# Side-chain replacements in a nanobody against a DUF2441 domain-containing protein

The target, a DUF2441 domain-containing protein from Burkholderiaceae: MARYFHVDRRARFVAGQAVELSRPDLAAVPDLAQHFNGLFPAGVSAHGMQYLNLDVKAGNGEPATELIWEYVRRAHFPDRPSRFTATCAWRDLDEARAWRSRAGMPNAKIWTLGAAEGFIANMSLLHVGTSTLRASQFAHAYWAGEQGPELDGMPPPCWEVLLCGPITVGDEV

The starting nanobody, numbered sequentially along the chain: QVQLQESGGGLVQPGGSLRLSCAASGSILRDYEVGWYRQPPGKQREWVATIVGELFKEYADSVKGRFAISRDNAKNTVYLQMNDLKPEDTAVYYCNADERFGDSWGQGTQVTVSS

Backbone model:
Amino acid sequence: MARYFHVDRRARFVAGQAVELSRPDLAAVPDLAQHFNGLFPAGVSAHGMQYLNLDVKAGNGEPATELIWEYVRRAHFPDRPSRFTATCAWRDLDEARAWRSRAGMPNAKIWTLGAAEGFIANMSLLHVGTSTLRASQFAHAYWAGEQGPELDGMPPPCWEVLLCGPITVGDEV
Amino acid sequence: QVQLQESGGGLVQPGGSLRLSCAASGSILRDYEVGWYRQPPGKQREWVATIVGELFKEYADSVKGRFAISRDNAKNTVYLQMNDLKPEDTAVYYCNADERFGDSWGQGTQVTVSS
């Protein structure tokens, strides 16, 4: 088990809790329920619940970007953990604090998480470029665990960890 | 940046009902994960309920079966229907809208459950 740091933007963690996957209530829409169960038979993370249930065009297209990344993963990198079932974390507290500040959440609590070794990827690549071909290139670099192309205006690399499997919430830091 | 205003709080007897409203301006609440939180006297803020899109609602165990979260997109408003209120539900209730670059909180509305 390794120790990671998670910014609890939803303010819902308590010490000692296991992080669980969940399912939307789709009883009124059984064809959509069948589709969801085909994609995510074990359920999804809190991240997955948010982005599967938001309008595809919400914000600056972040839900669409998440979906592009997932289908690139399924097609080319099927052994990587899905962002829809993983918990995002950081390997070190200073990185978690820096991300919290850049994300505009200065009051969000940071928790330690205990988990198996996760997949490390450059979350700066989730910027959908100016073309669909560029977005596809960024998605491939992300799932390969690479920094990606060096382009003008790209933010510095931001190395997140995708955690899956048993995750235990430790102490607030 | 979305701006949030809670309303509908007040004094109610045990067993009574209230409906809280979270009205938004500056952005459309449909595009957010929206939550209700409460801060009881002398305690830390705690999560109550969440709505995302049309299909996902979740509740804290302490309020399941008594509280219902909903959204009216035409009014850009999220509601918390609170039934069978108990003294332990006394708190300032806040709504929160969460998205990619942080969150927005309202000013809160006081709910007091007392005989």

Every structure and binding verdict here comes from computation, not experiment.

Step 1. With glutamate in place of Tyr32 in CDR1, the binder is predicted to bind worse than the starting design, which remains the incumbent. Tyrosine only grazes the target's Leu54, and glutamate finds no steady partner. The pose shifts, trading packing on the target's Gln50, Leu54 and Ala58 for contacts elsewhere, so the ring may matter more for loop shape than for direct contact.

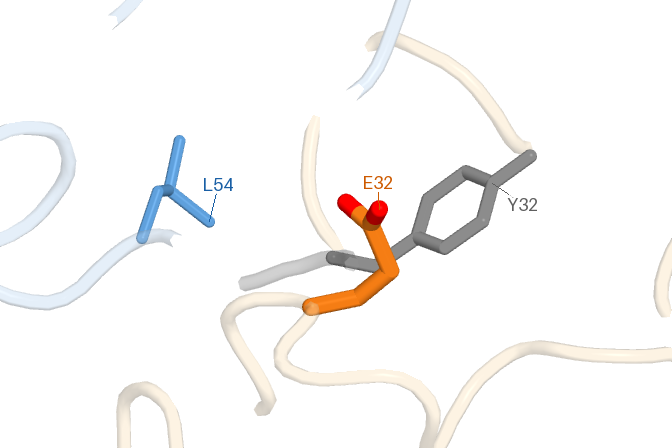
Glutamate (orange) in place of Tyr32 (gray), with the target's Leu54 (blue). Here and below, any dashes link polar atoms that lie close in one sampled model; the text follows the consensus of the predictions, so the two can differ.

Step 2. Alanine in place of Asp31, also in CDR1, brings a large predicted loss. Aspartate packs against the target's Ala58, whereas the alanine variant yields no reliable pose, leaving no new contacts to interpret.

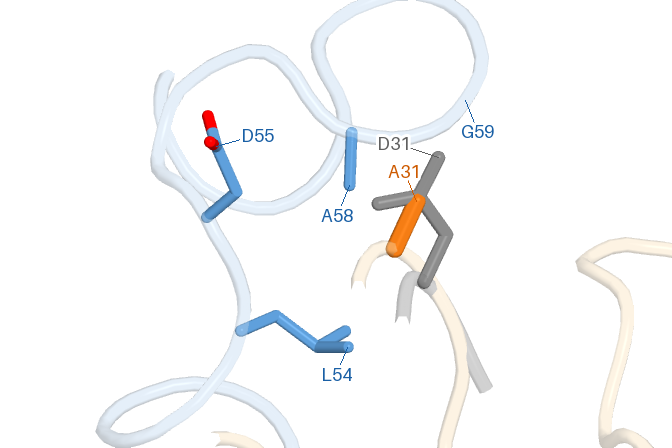
Alanine in place of Asp31, with the target's Leu54, Asp55, Ala58 and Gly59.

Step 3. Phenylalanine in place of Asp31 is far inferior by the score. Again the complex cannot be modelled with confidence. Since a smaller and a larger nonpolar side chain both fare badly, the site beside the target's Ala58 probably favors aspartate's polarity or particular shape.

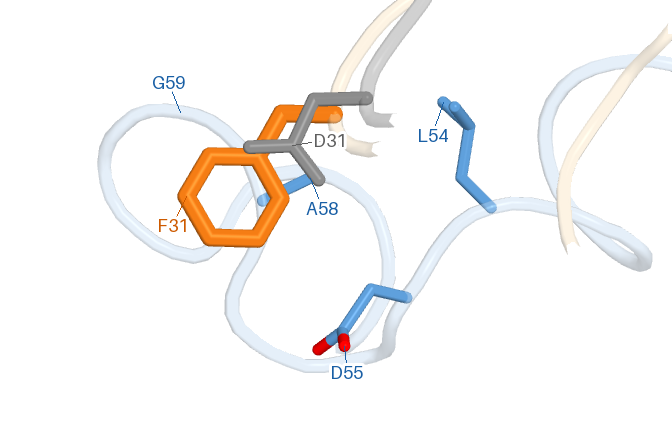
Phenylalanine in place of Asp31, with the target's Leu54, Asp55, Ala58 and Gly59.

Step 4. Glutamine in place of Arg100 in CDR3 performs about like the incumbent in silico and is not adopted. Arginine's salt bridge to the target's Glu62 gives way to packing on His127. In this design the bridge appears dispensable, or the new contact offsets it.

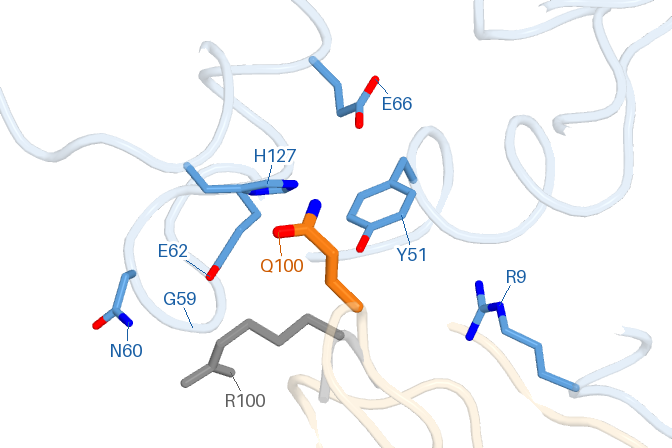
Glutamine in place of Arg100, with target residues including Glu62, Glu66 and His127.

Step 5. Isoleucine in place of Asp98 in CDR3 is predicted to bind better, and this design becomes the incumbent. Aspartate forms a salt bridge with the target's Arg9; isoleucine packs against that arginine and hydrogen-bonds through its backbone to the target's Gln50. The binder's Asp103 takes over the salt bridge, so the replacement seems to add nonpolar contact without sacrificing charge pairing.

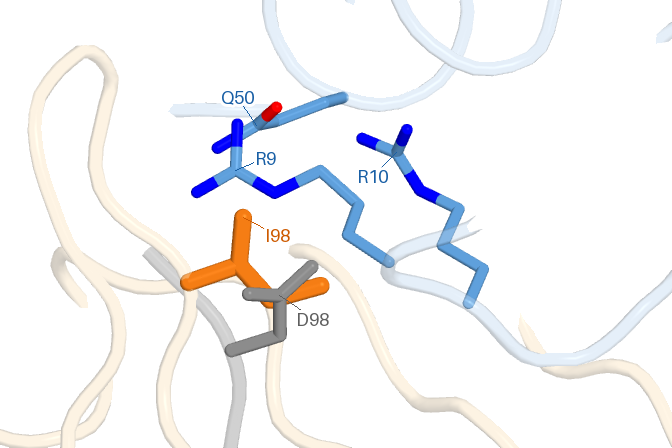
Isoleucine in place of Asp98, with the target's Arg9, Arg10 and Gln50.

Step 6. Threonine in place of Val52 in CDR2 outperforms the incumbent in silico and is carried forward. The two side chains are similar in shape, and both rest on the target's Gln50, Asn53 and Leu54, where a hydroxyl may suit the partly polar surface. The new contacts lie elsewhere: the binder's Asp31 hydrogen-bonds to the backbone of the target's Gly59, its Glu99 to the target's Asn60, and its Phe101 packs on the target's Leu126. The binder's Leu55 loosens its hold on the target's Leu26.

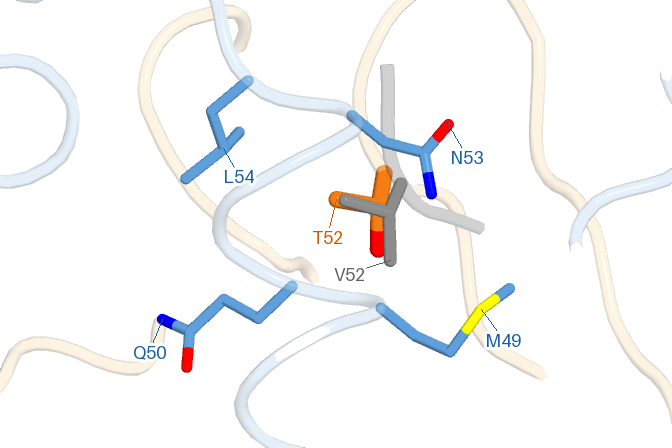
Threonine in place of Val52, with the target's Met49, Gln50, Asn53 and Leu54.

Step 7. A predicted loss follows from tyrosine in place of Phe56 in CDR2. Either ring packs on the target's Met49 and Asn53, so local contacts do not explain the result. The added hydroxyl may disturb the fit at a distance, since the binder's Glu99 and Arg100 lose hydrogen bonds to the target's Asn60 and Tyr51, respectively.

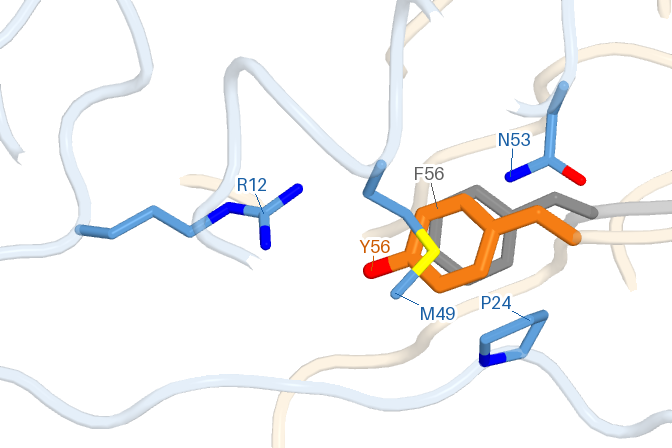
Tyrosine in place of Phe56, with the target's Arg12, Pro24, Met49 and Asn53.

Step 8. Tyrosine in place of Leu55 in CDR2 underperforms by a wide margin in silico. Leucine merely brushes the target, while tyrosine packs on its Leu26, Val29 and Leu32. Yet CDR3 loses hydrogen bonds to the target's Asn60 and Glu62. Extra bulk at this hydrophobic patch may unseat the binder elsewhere.

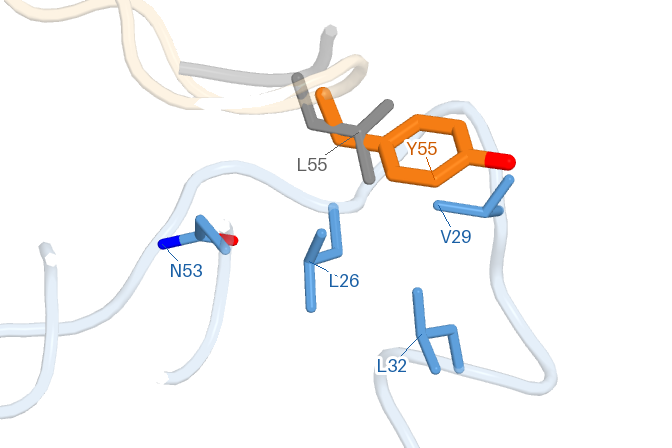
Tyrosine in place of Leu55, with the target's Leu26, Val29, Leu32 and Asn53.

Step 9. With aspartate in place of Glu58 in CDR2, predicted binding is essentially unchanged, and glutamate stays. The shorter acid hardly reaches the target's Arg12, with which glutamate forms a salt bridge. That bridge apparently contributes little.

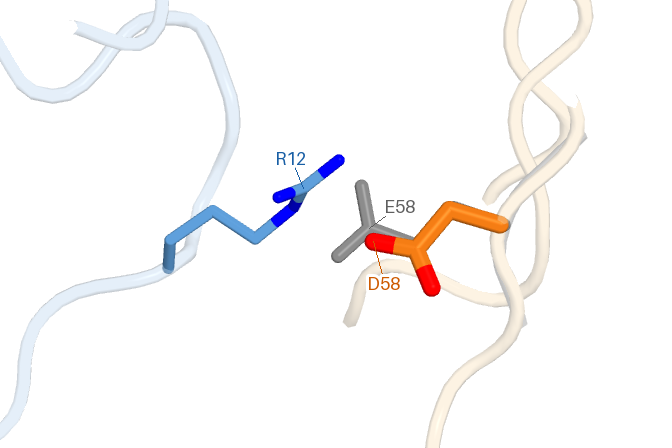
Aspartate in place of Glu58, with the target's Arg12.

Step 10. Aspartate in place of Ile98, restoring the original residue, is predicted to bind much worse. The salt bridge to the target's Arg9 returns, but isoleucine's packing, now on the target's Arg10, and its backbone hydrogen bond to Gln50 disappear. So do the binder's hydrogen bonds to the target's Gly59 and Asn60. Together with step 5, this suggests that a nonpolar residue seats the loop better, even among arginines.

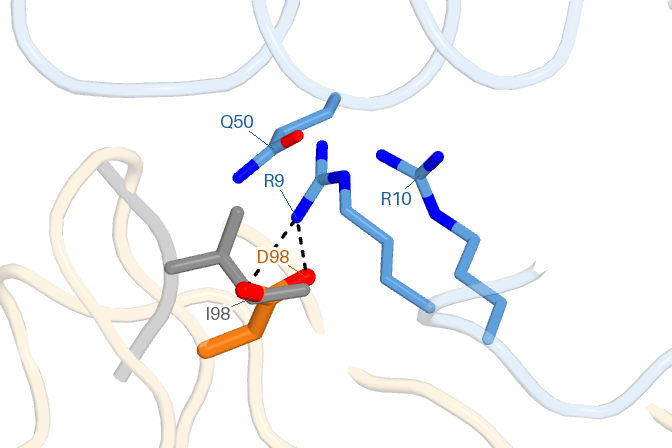
Aspartate in place of Ile98, with the target's Arg9, Arg10 and Gln50.

Step 11. Tryptophan in place of Asp103 in CDR3 gives a large predicted loss. Aspartate pairs with the target's Arg9, packs on Met105 and makes a main-chain hydrogen bond with Ala103. Tryptophan spreads over the target's Arg9, Ala11, Met105 and Ala108 and bonds to the Arg9 backbone, but the pose shifts and the binder's Gln44 loses its hydrogen bond to the target's Lys109. Both the bulk and the missing charge may be responsible.

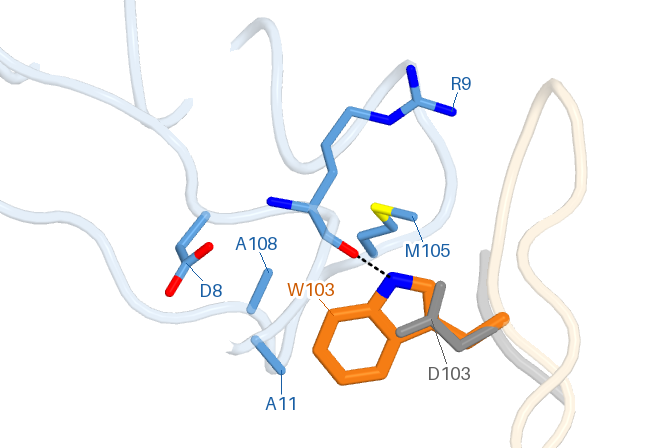
Tryptophan in place of Asp103, with the old binder laid onto the new pose and target residues including Arg9, Ala11, Met105 and Ala108.

Step 12. By the score, isoleucine in place of Arg100 is far inferior. In this incumbent, arginine does much more than in step 4: it forms a salt bridge with the target's Glu66, hydrogen-bonds to the backbone of Glu62 and Leu126, and packs against these residues. Isoleucine packs on the target's Tyr51 and Glu62 and bonds through its backbone to Arg9, but its side chain cannot supply the polar links. Their absence is a likely cause.

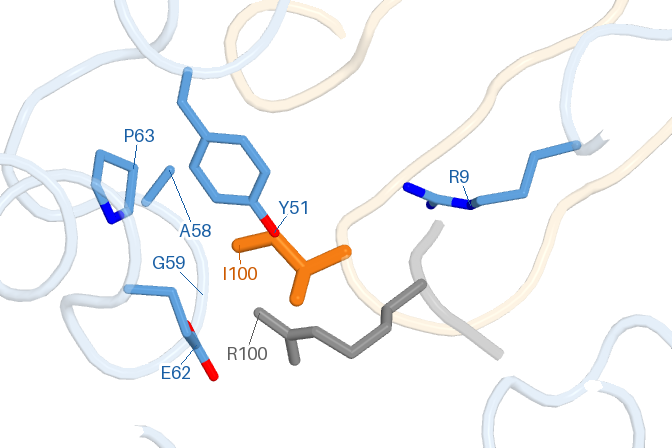
Isoleucine in place of Arg100, with the old binder laid onto the new pose and target residues including Arg9, Tyr51 and Glu62.

Step 13. The design with glutamate in place of Arg100 is predicted to bind far worse. Glutamate packs on and hydrogen-bonds to the target's His127, but forfeits arginine's network and brings a negative charge close to the target's Glu62. Repulsion plausibly adds to the cost. The similarly sized but neutral glutamine was tolerated, although only in the starting design.

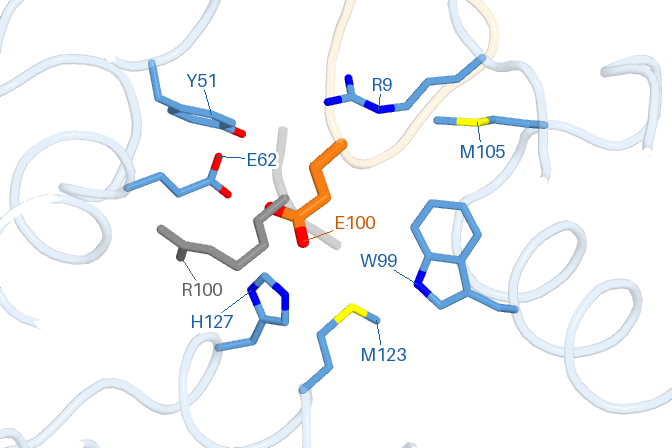
Glutamate in place of Arg100, with target residues including Tyr51, Glu62 and His127.

Step 14. Methionine in place of Glu33 in CDR1 underperforms in silico. It keeps the packing on the target's Gln50 but cannot form the salt bridge with Arg10, and the binder's Ile98 also loses its packing on that arginine. The acid may help hold the target's Arg10 in position.

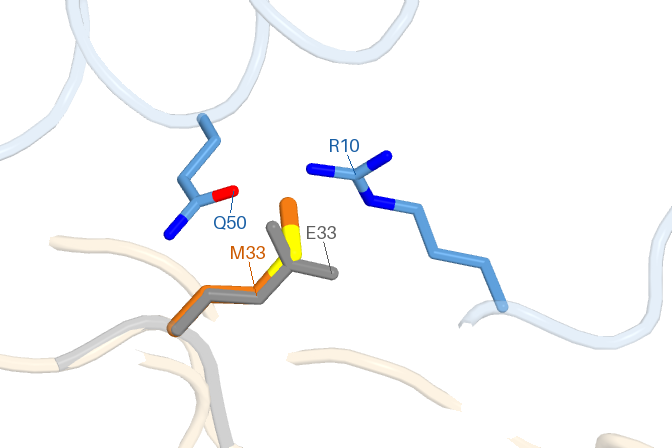
Methionine in place of Glu33, with the target's Arg10 and Gln50.

Step 15. Tyrosine in place of Gly102 in CDR3 is superior by the score and gives the new incumbent. Glycine makes only glancing contact with the target's Arg9 and Ala103, whereas tyrosine lies against Ala103 and Gly104, small residues that probably leave room for a ring. The binder's Glu99 loses its hydrogen bond to the target's Asn60, so that bond alone is unlikely to explain the earlier losses.

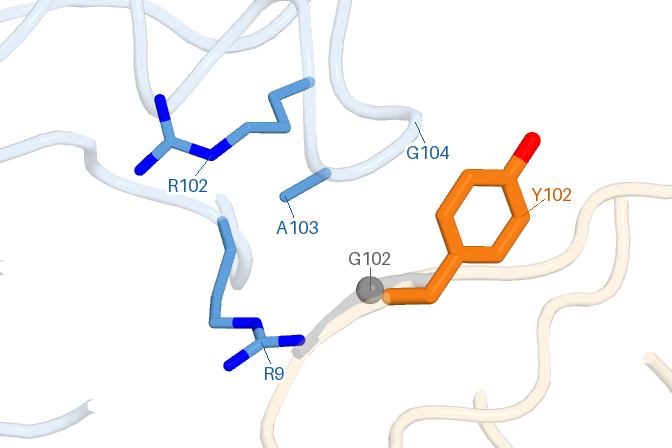
Tyrosine in place of Gly102, with the target's Arg9, Arg102, Ala103 and Gly104.

Step 16. For isoleucine in place of Tyr32, the predicted loss is large. Both residues make only light contact with the target's Leu54, yet the binder's Asp31 and Arg100 lose hydrogen bonds to the target's Gly59 and Glu62, respectively. As in step 1, an indirect, structural role for tyrosine is plausible.

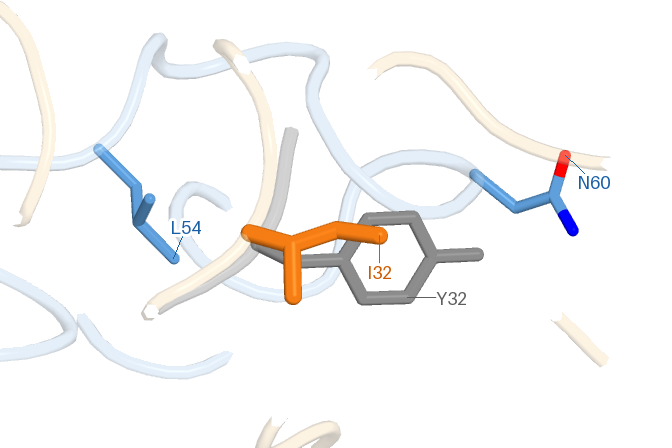
Isoleucine in place of Tyr32, with the target's Leu54 and Asn60.

Step 17. Arginine in place of Tyr102 is about level by the score, and tyrosine is retained. The packing on the target's Ala103 and Gly104 dwindles to a light touch on Arg9 and Ala103. The contacts do not explain the tie, which hints that the gain in step 15 owes something to simply replacing flexible glycine.

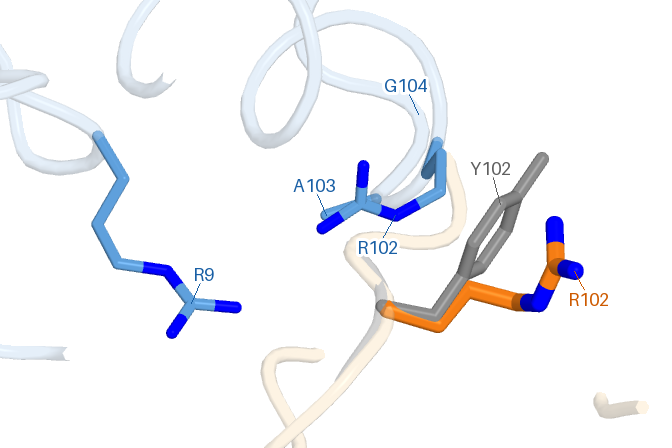
Arginine in place of Tyr102, with the target's Arg9, Arg102, Ala103 and Gly104.

Step 18. Lysine in place of Arg30 in CDR1 brings neither a predicted gain nor a loss, and the incumbent stands. Arginine skims the target's Leu54, and lysine skims Leu54 and Asp55, consistent with a peripheral position that accepts either base.

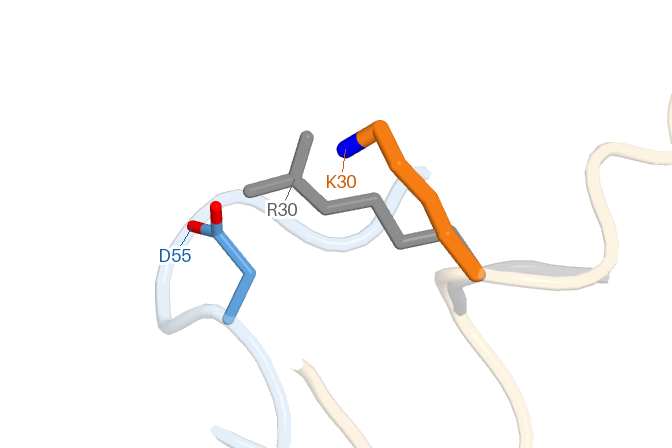
Lysine in place of Arg30, with the target's Asp55.

The best design comes from step 15 and carries isoleucine in place of Asp98, threonine in place of Val52 and tyrosine in place of Gly102. It is predicted to bind far better than the start, with a confidently modelled interface.

Its sequence: QVQLQESGGGLVQPGGSLRLSCAASGSILRDYEVGWYRQPPGKQREWVATITGELFKEYADSVKGRFAISRDNAKNTVYLQMNDLKPEDTAVYYCNAIERFYDSWGQGTQVTVSS

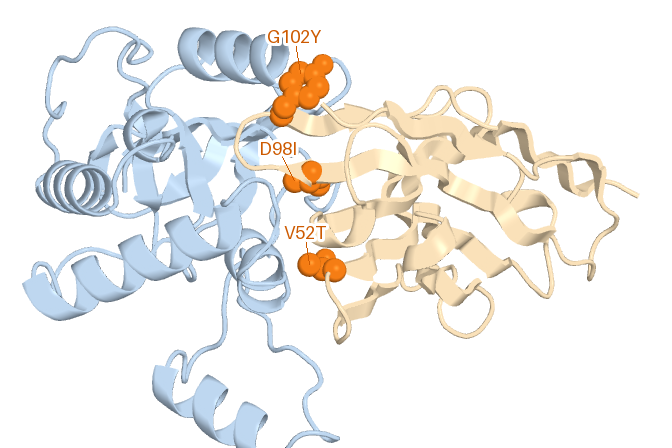
The final complex, with the target pale blue, the binder pale orange and the side chains that differ from the start as orange spheres.

Against this target, the predictions favor a binder anchored through CDR3. It has nonpolar isoleucine at 98 near the target's Arg9 and Arg10, arginine at 100 toward the acidic Glu62 and Glu66, tyrosine or arginine instead of glycine at 102, and aspartate at 103 paired with the target's Arg9. The binder's Phe101, never varied, covers the target's Trp99, Met123 and Leu126.

In CDR1, the predictions favor aspartate at 31, tyrosine at 32 and glutamate at 33, the last paired with the target's Arg10. In CDR2, they favor small, polar threonine at 52, leucine at 55 and phenylalanine at 56 against the target's Met49 and Asn53. Binder position 30 accepts either base tried, and 58 either acid.

They disfavor acids at binder positions 32, 98 and 100, the nonpolar replacements tried at 31, 32, 33 and 100, a ring hydroxyl at 56, and bulky aromatics at 55 and 103, where added local packing comes with lost contacts elsewhere.